A methionine, followed at once by another, lies in a strand of the target, a Bacteroidota protein annotated as containing a secretion system C-terminal sorting domain. Its intended partner is a 65-residue minibinder.

Target sequence: MYYSDDEGTVQSNTCMEIATYPEKFSNAITVEISADADDHCIIVLTNKMGRILRMMGVNVNQGKNQIRVDKVYALEAGIYQLNVKNKNSNILYSSILTKF

Starting binder: GPYAFAMRAFRKEPVLDEPGVSDKLIKKAEKAYIKIKIKKGDVNRLYYDEFMEVVEKLAKKEKLQ

All structures and binding effects here are predictions from modelled interfaces, and none is measured. Each mutant is built on and compared with the parent sequence, meaning the best design so far. Replacements are always in the binder, and target residues are identified as such. At the start, the binder has no reliably modelled position on the target.

I'm tempted to drop the mutant with serine in place of Phe10, a first-helix residue with no known contacts yet. Would that mean missing a better binder? No, drop it; predicted binding declines. The mutant has no dependable pose either, so contacts cannot explain the loss, though serine does give up a large nonpolar surface.

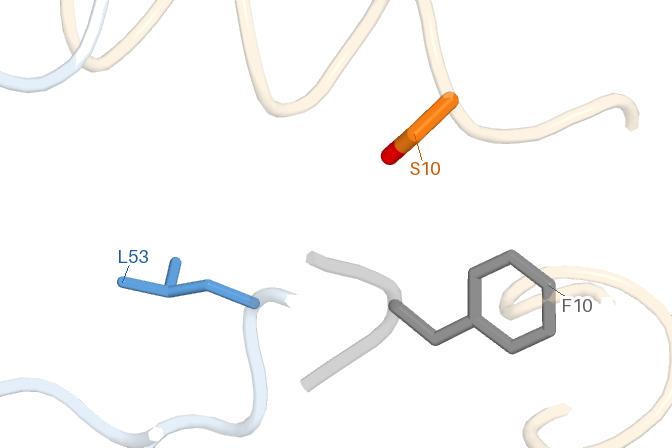
Serine in place of Phe10 near target Leu53, with the parent laid onto the new pose; the old side chain is gray, the new one orange and target residues blue. These views use one predicted model apiece and draw its polar contacts as dashes; the text counts only contacts that most of the models share.

Does aspartate in place of Leu46, a strand residue with no established partner, reduce the binder's affinity for the target? Yes, predicted affinity decreases, and the placement remains uncertain. Aspartate is charged and generally a poor strand former, and either property might be unwelcome here.

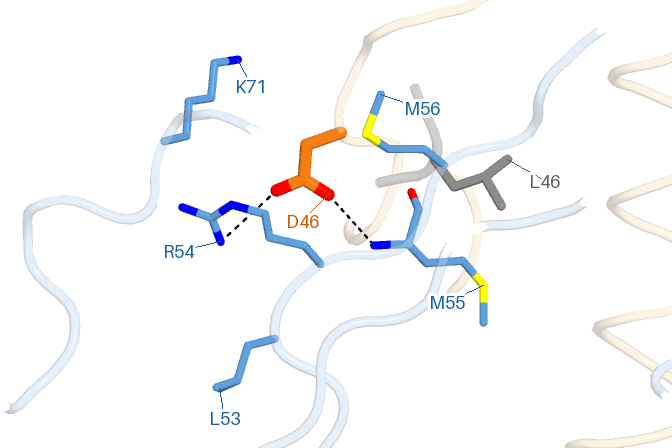
Aspartate in place of Leu46, with the parent laid onto the new pose, beside target Arg54, Met55, Met56 and Lys71.

Would glycine in place of Asn44, together with glutamine in place of Leu46, be considered an affinity-maturing change? Neither the loop asparagine nor the leucine has assignable contacts yet. No, the pair erodes predicted affinity, and no clear pose emerges. A floppier loop or a more polar strand could be responsible, but this mutant cannot separate them.

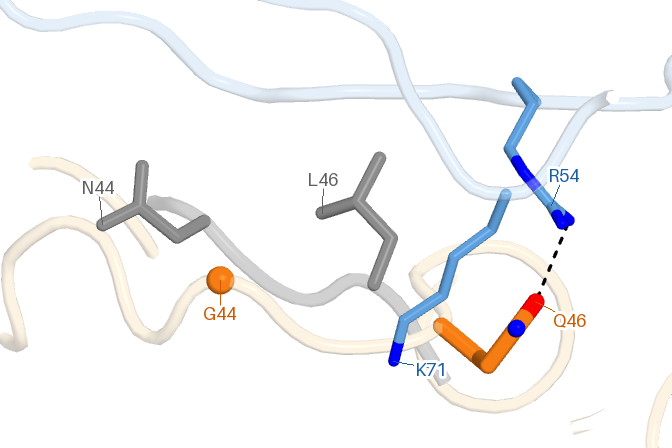
Glycine in place of Asn44 and glutamine in place of Leu46, with the parent laid onto the new pose, near target Arg54 and Lys71.

Next is tryptophan in place of Tyr47, a strand residue whose contacts are also unresolved. Would leaving it off the panel mean missing a better binder? No, binding is computed to decline. The complex stays ill defined, and we learn only that a larger aromatic ring does not help here.

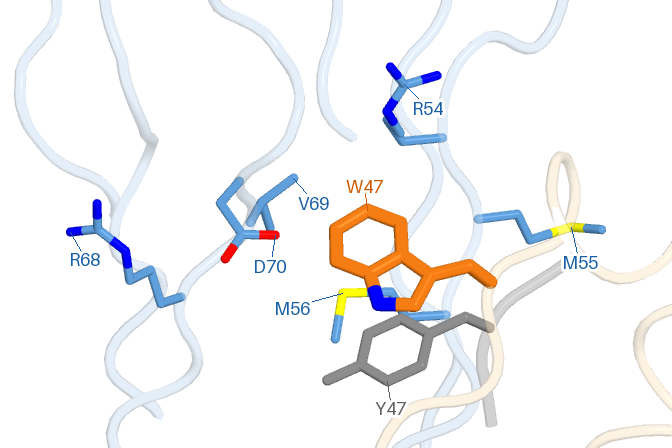
Tryptophan in place of Tyr47, with target Arg54 to Met56 and Arg68 to Asp70.

Does arginine in place of the same Tyr47, still without a known partner, reduce affinity? Yes, modelled affinity seems to decrease, again without a trustworthy pose. Since both a larger ring and a flexible, charged side chain fare worse, tyrosine's particular shape may matter.

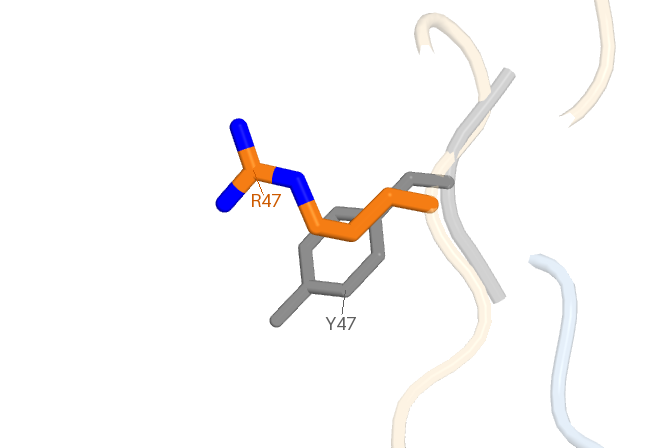
Arginine in place of Tyr47, with the parent laid onto the new pose and no target residue near enough to draw.

Would alanine in place of Phe10, whose contacts remain unknown, count as affinity maturation? No, it erodes predicted affinity and leaves the placement unsettled. Alanine suits helices well, so lost side-chain bulk is a likelier cause than a weakened helix.

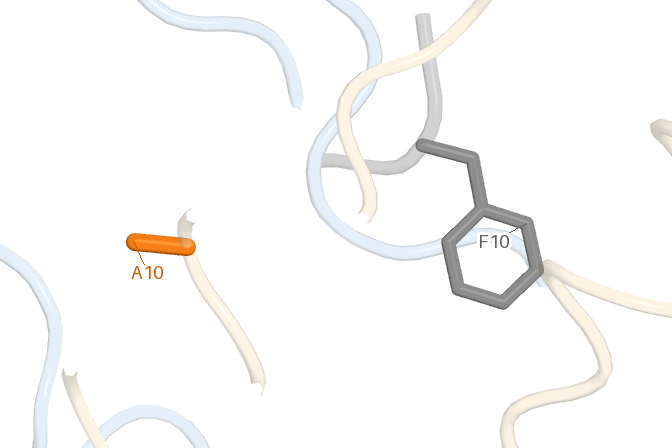
Alanine in place of Phe10, with the parent laid onto the new pose and no target residue in range.

I'm tempted to skip methionine in place of that same unplaced Phe10. Would I miss a better binder? No, binding is expected to decline, and there is still no firm pose. Methionine is sizeable and nonpolar, so the results with serine, alanine and methionine together suggest a preference for the aromatic ring itself.

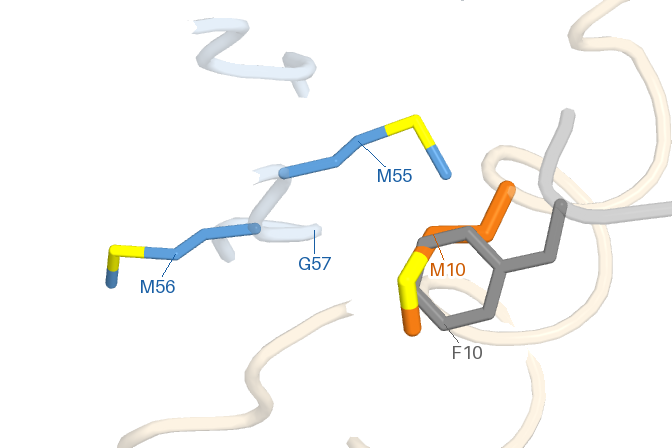
Methionine in place of Phe10, beside target Met55, Met56 and Gly57.

Does serine in place of Gly1, at the binder's amino terminus and with no assigned contacts, reduce affinity? No, predicted affinity increases, and this mutant becomes the parent sequence. The binder now takes a defined position, yet Ser1 makes no lasting contact with the target. Serine may restrain the start of the chain more than glycine does, but the contacts offer no explanation.

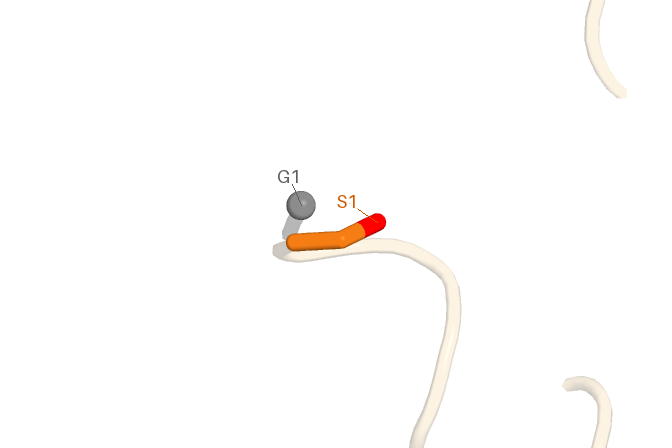
Serine in place of Gly1, with no target residue close enough to show.

Would phenylalanine in place of Met7, a first-helix residue that makes no consistent target contact, be an affinity-maturing change? Yes, predicted affinity rises greatly, and the replacement joins Ser1 in the parent sequence.

Phe7 does not engage the target either, but its neighbours change partners. Binder Phe5 leaves target Lys87 and settles against target Gly57 and Val58. Binder Lys12 gains a hydrogen bond to target Ser89, while binder Phe10 loses its contact with target Met56. The new ring plausibly alters how the helix sits against the rest of the binder, presenting Phe5 to a nonpolar patch that suits it.

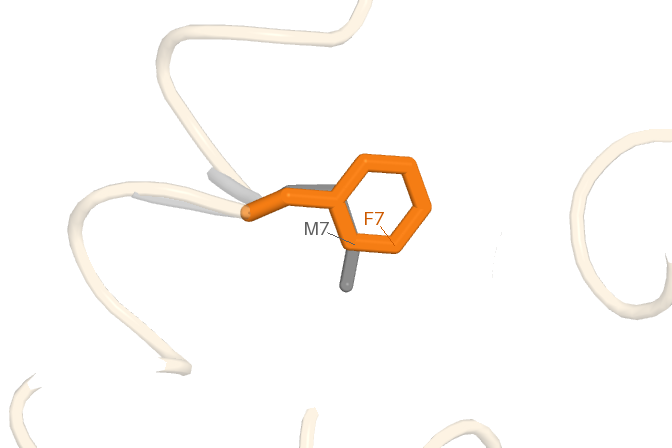
Phenylalanine in place of Met7, with no target residue within drawing distance.

I'm tempted to drop tryptophan in place of Glu50, a third-helix residue that just grazes target Lys71. Would that mean missing a better binder? No, drop it; predicted binding falls sharply, and the defined pose is lost. Even with so light a contact, glutamate may offer a useful negative charge near the lysine. Alternatively, the bulky tryptophan may not fit.

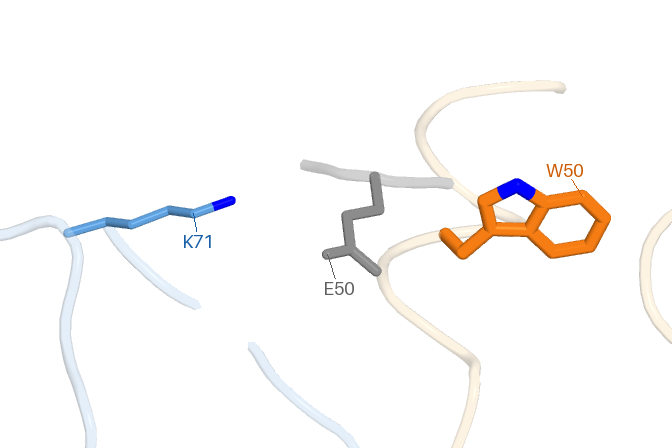
Tryptophan in place of Glu50 near target Lys71, with the mutant laid onto the parent's pose.

Does glutamine in place of Val43, combined with glutamate in place of Tyr47, reduce affinity? In the parent sequence, the loop valine brushes target Asn59 and the tyrosine rests against target Met56. Yes, computed affinity drops steeply, and the binder can no longer be placed reliably. A carboxylate is a poor substitute for a ring lying on methionine, which would fit the earlier losses at position 47, but the glutamine may share the blame.

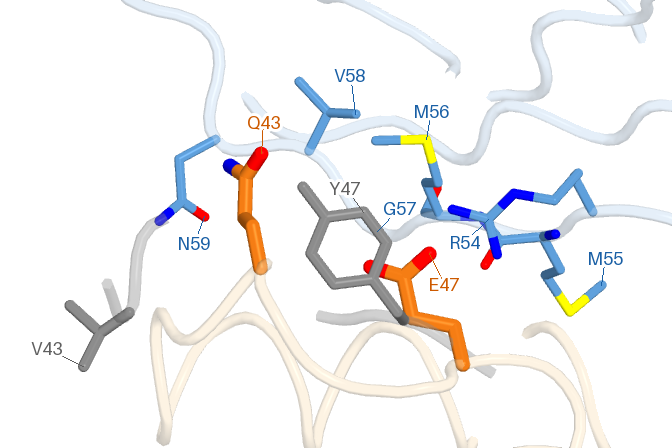
Glutamine in place of Val43 and glutamate in place of Tyr47, alongside target Arg54 through Asn59.

Would asparagine in place of Arg8, plus methionine in place of Lys27, mature affinity? These residues lie in the first and second helices, and neither keeps a contact with the target. Yes, predicted affinity improves, and both replacements enter the parent sequence.

The new side chains also stay clear of the target, so contacts do not account for the gain. Shedding positive charge might help beside a target surface bearing arginine and lysine, or the binder's own fold might benefit. Neither replacement can be credited alone.

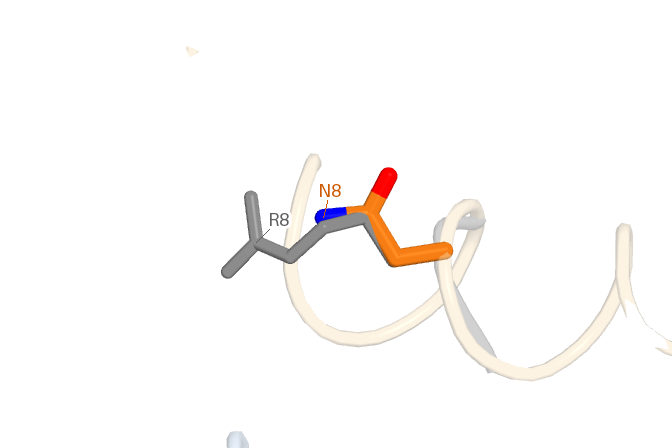
Asparagine in place of Arg8, with no target residue near enough to appear.

Consider tyrosine in place of Leu46 together with alanine in place of Tyr47. The leucine's backbone hydrogen-bonds to that of target Gly57, and Tyr47 lies on target Met56. Would dropping this mutant mean missing a better binder? No, predicted binding declines severely, and no reliable pose survives. The pair may disturb both the strand pairing and the packing beside it, though their shares cannot be told apart here.

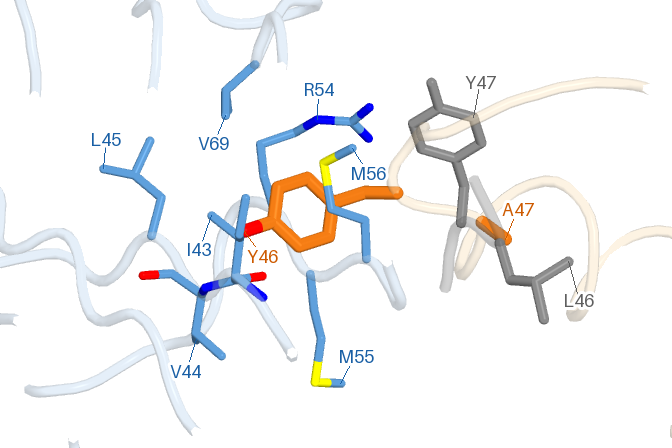
Tyrosine in place of Leu46 and alanine in place of Tyr47, laid onto the parent's pose, with target residues including Arg54, Met55 and Met56.

Does valine in place of Glu18, with threonine in place of Val43, reduce affinity? Both are loop positions; Glu18 has no regular target partner, and Val43 only skims target Asn59. Yes, modelled affinity decreases. Thr43 gains a hydrogen bond to target Asn59 involving the backbone, while Val18 stays out of contact. A new hydrogen bond thus does not guarantee a better design, although the cost could come from either replacement.

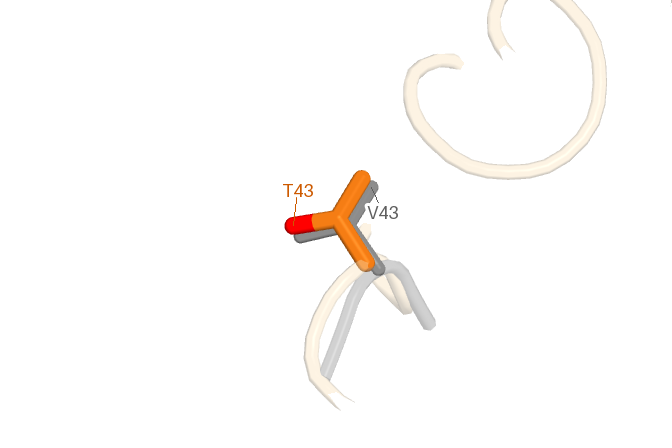
Threonine in place of Val43, with no target residue close enough to draw.

Would tyrosine in place of Leu46, on its own, be affinity-maturing? The leucine, as before, pairs through its backbone with target Gly57. No, it erodes predicted affinity by a wide margin.

Tyr46 lies against target Ile52 and Met55, and its backbone now bonds to Met55 instead of Gly57. This suggests that the strand has slipped out of its former alignment. A side chain can therefore matter even where the contact runs through the backbone. This replacement is costly enough without the alanine that accompanied it earlier.

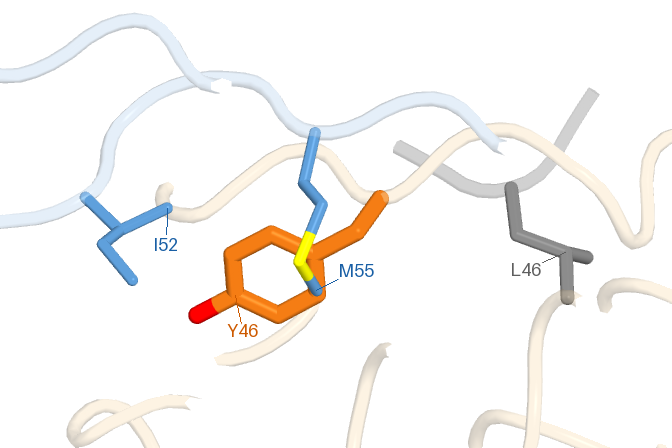
Tyrosine in place of Leu46, with the parent laid onto the new pose, beside target Ile52 and Met55.

I'm tempted to drop threonine in place of Arg45, a strand residue lying across target Met56, Val58 and Ile67. Would that mean missing a better binder? No, predicted binding declines.

Thr45 reaches only Met56 of that group, and binder Asn44 loses a hydrogen bond to target Asn59. Binder Phe5 gains contact with target Asn59 and binder Phe10 with target Met56, evidently without making up the difference. Arginine's long hydrocarbon stem probably covers this nonpolar patch in a way that short threonine cannot.

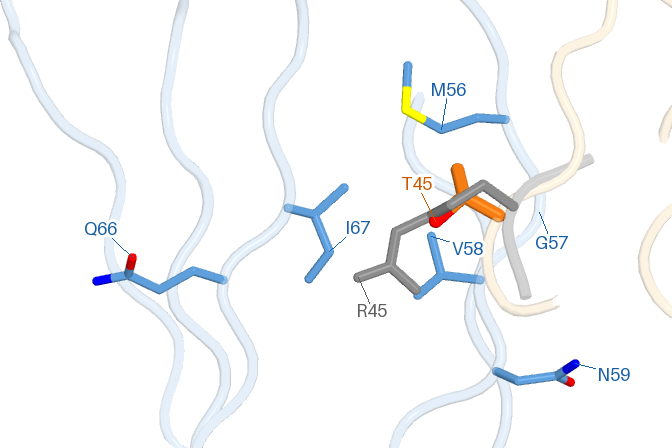
Threonine in place of Arg45, with target Met56, Val58, Asn59 and Ile67 among the residues shown.

The best design overall carries serine in place of Gly1, phenylalanine in place of Met7, asparagine in place of Arg8 and methionine in place of Lys27. It is predicted to bind far better than the starting binder, with a confidently modelled interface.

Final binder: SPYAFAFNAFRKEPVLDEPGVSDKLIMKAEKAYIKIKIKKGDVNRLYYDEFMEVVEKLAKKEKLQ

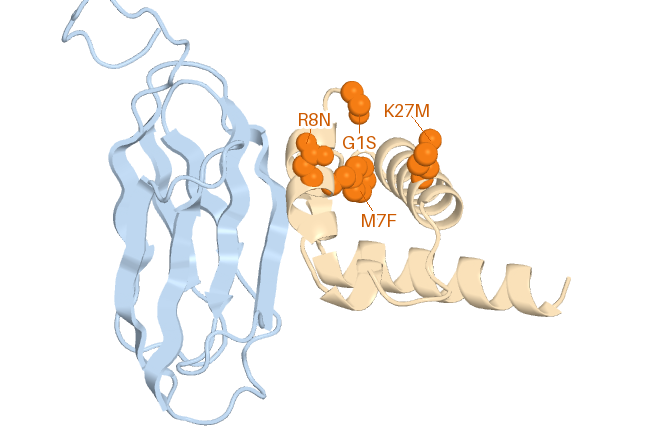
The whole final complex, with the target pale blue, the binder pale orange and side chains that differ from the start as orange spheres.

The predictions favor a binder that pairs along the target's strand, with the backbones of binder Asn44, Leu46 and Tyr48 bonding to target Asn59, Gly57 and Met55, respectively. Leucine is preferred at binder position 46. Position 45 suits a long side chain spanning target Met56, Val58 and Ile67, and position 47 a tyrosine over target Met56. Binder Asp49 supplies an acid for salt bridges to target Arg54 and Lys71, with Glu50 best retained beside it.

From the binder's first helix, the models favor an aromatic Phe5 against target His40, Ile42, Gly57 and Val58, a small Ala9 on target Ile42, and a hydrogen bond from Lys12 to target Ser89. Binder Phe10 joins Glu13 and Tyr48 around target Met55. Of these contact residues, only Phe10 is tested by replacement.

The changes to avoid, on these predictions, are losing the ring at binder position 10, shortening Arg45, putting aspartate or tyrosine at 46, exchanging Tyr47, and placing tryptophan at 50. Every retained replacement, most notably Phe7, lacks a lasting target contact, so the predictions favor preserving the contact residues while refining the scaffold that presents them.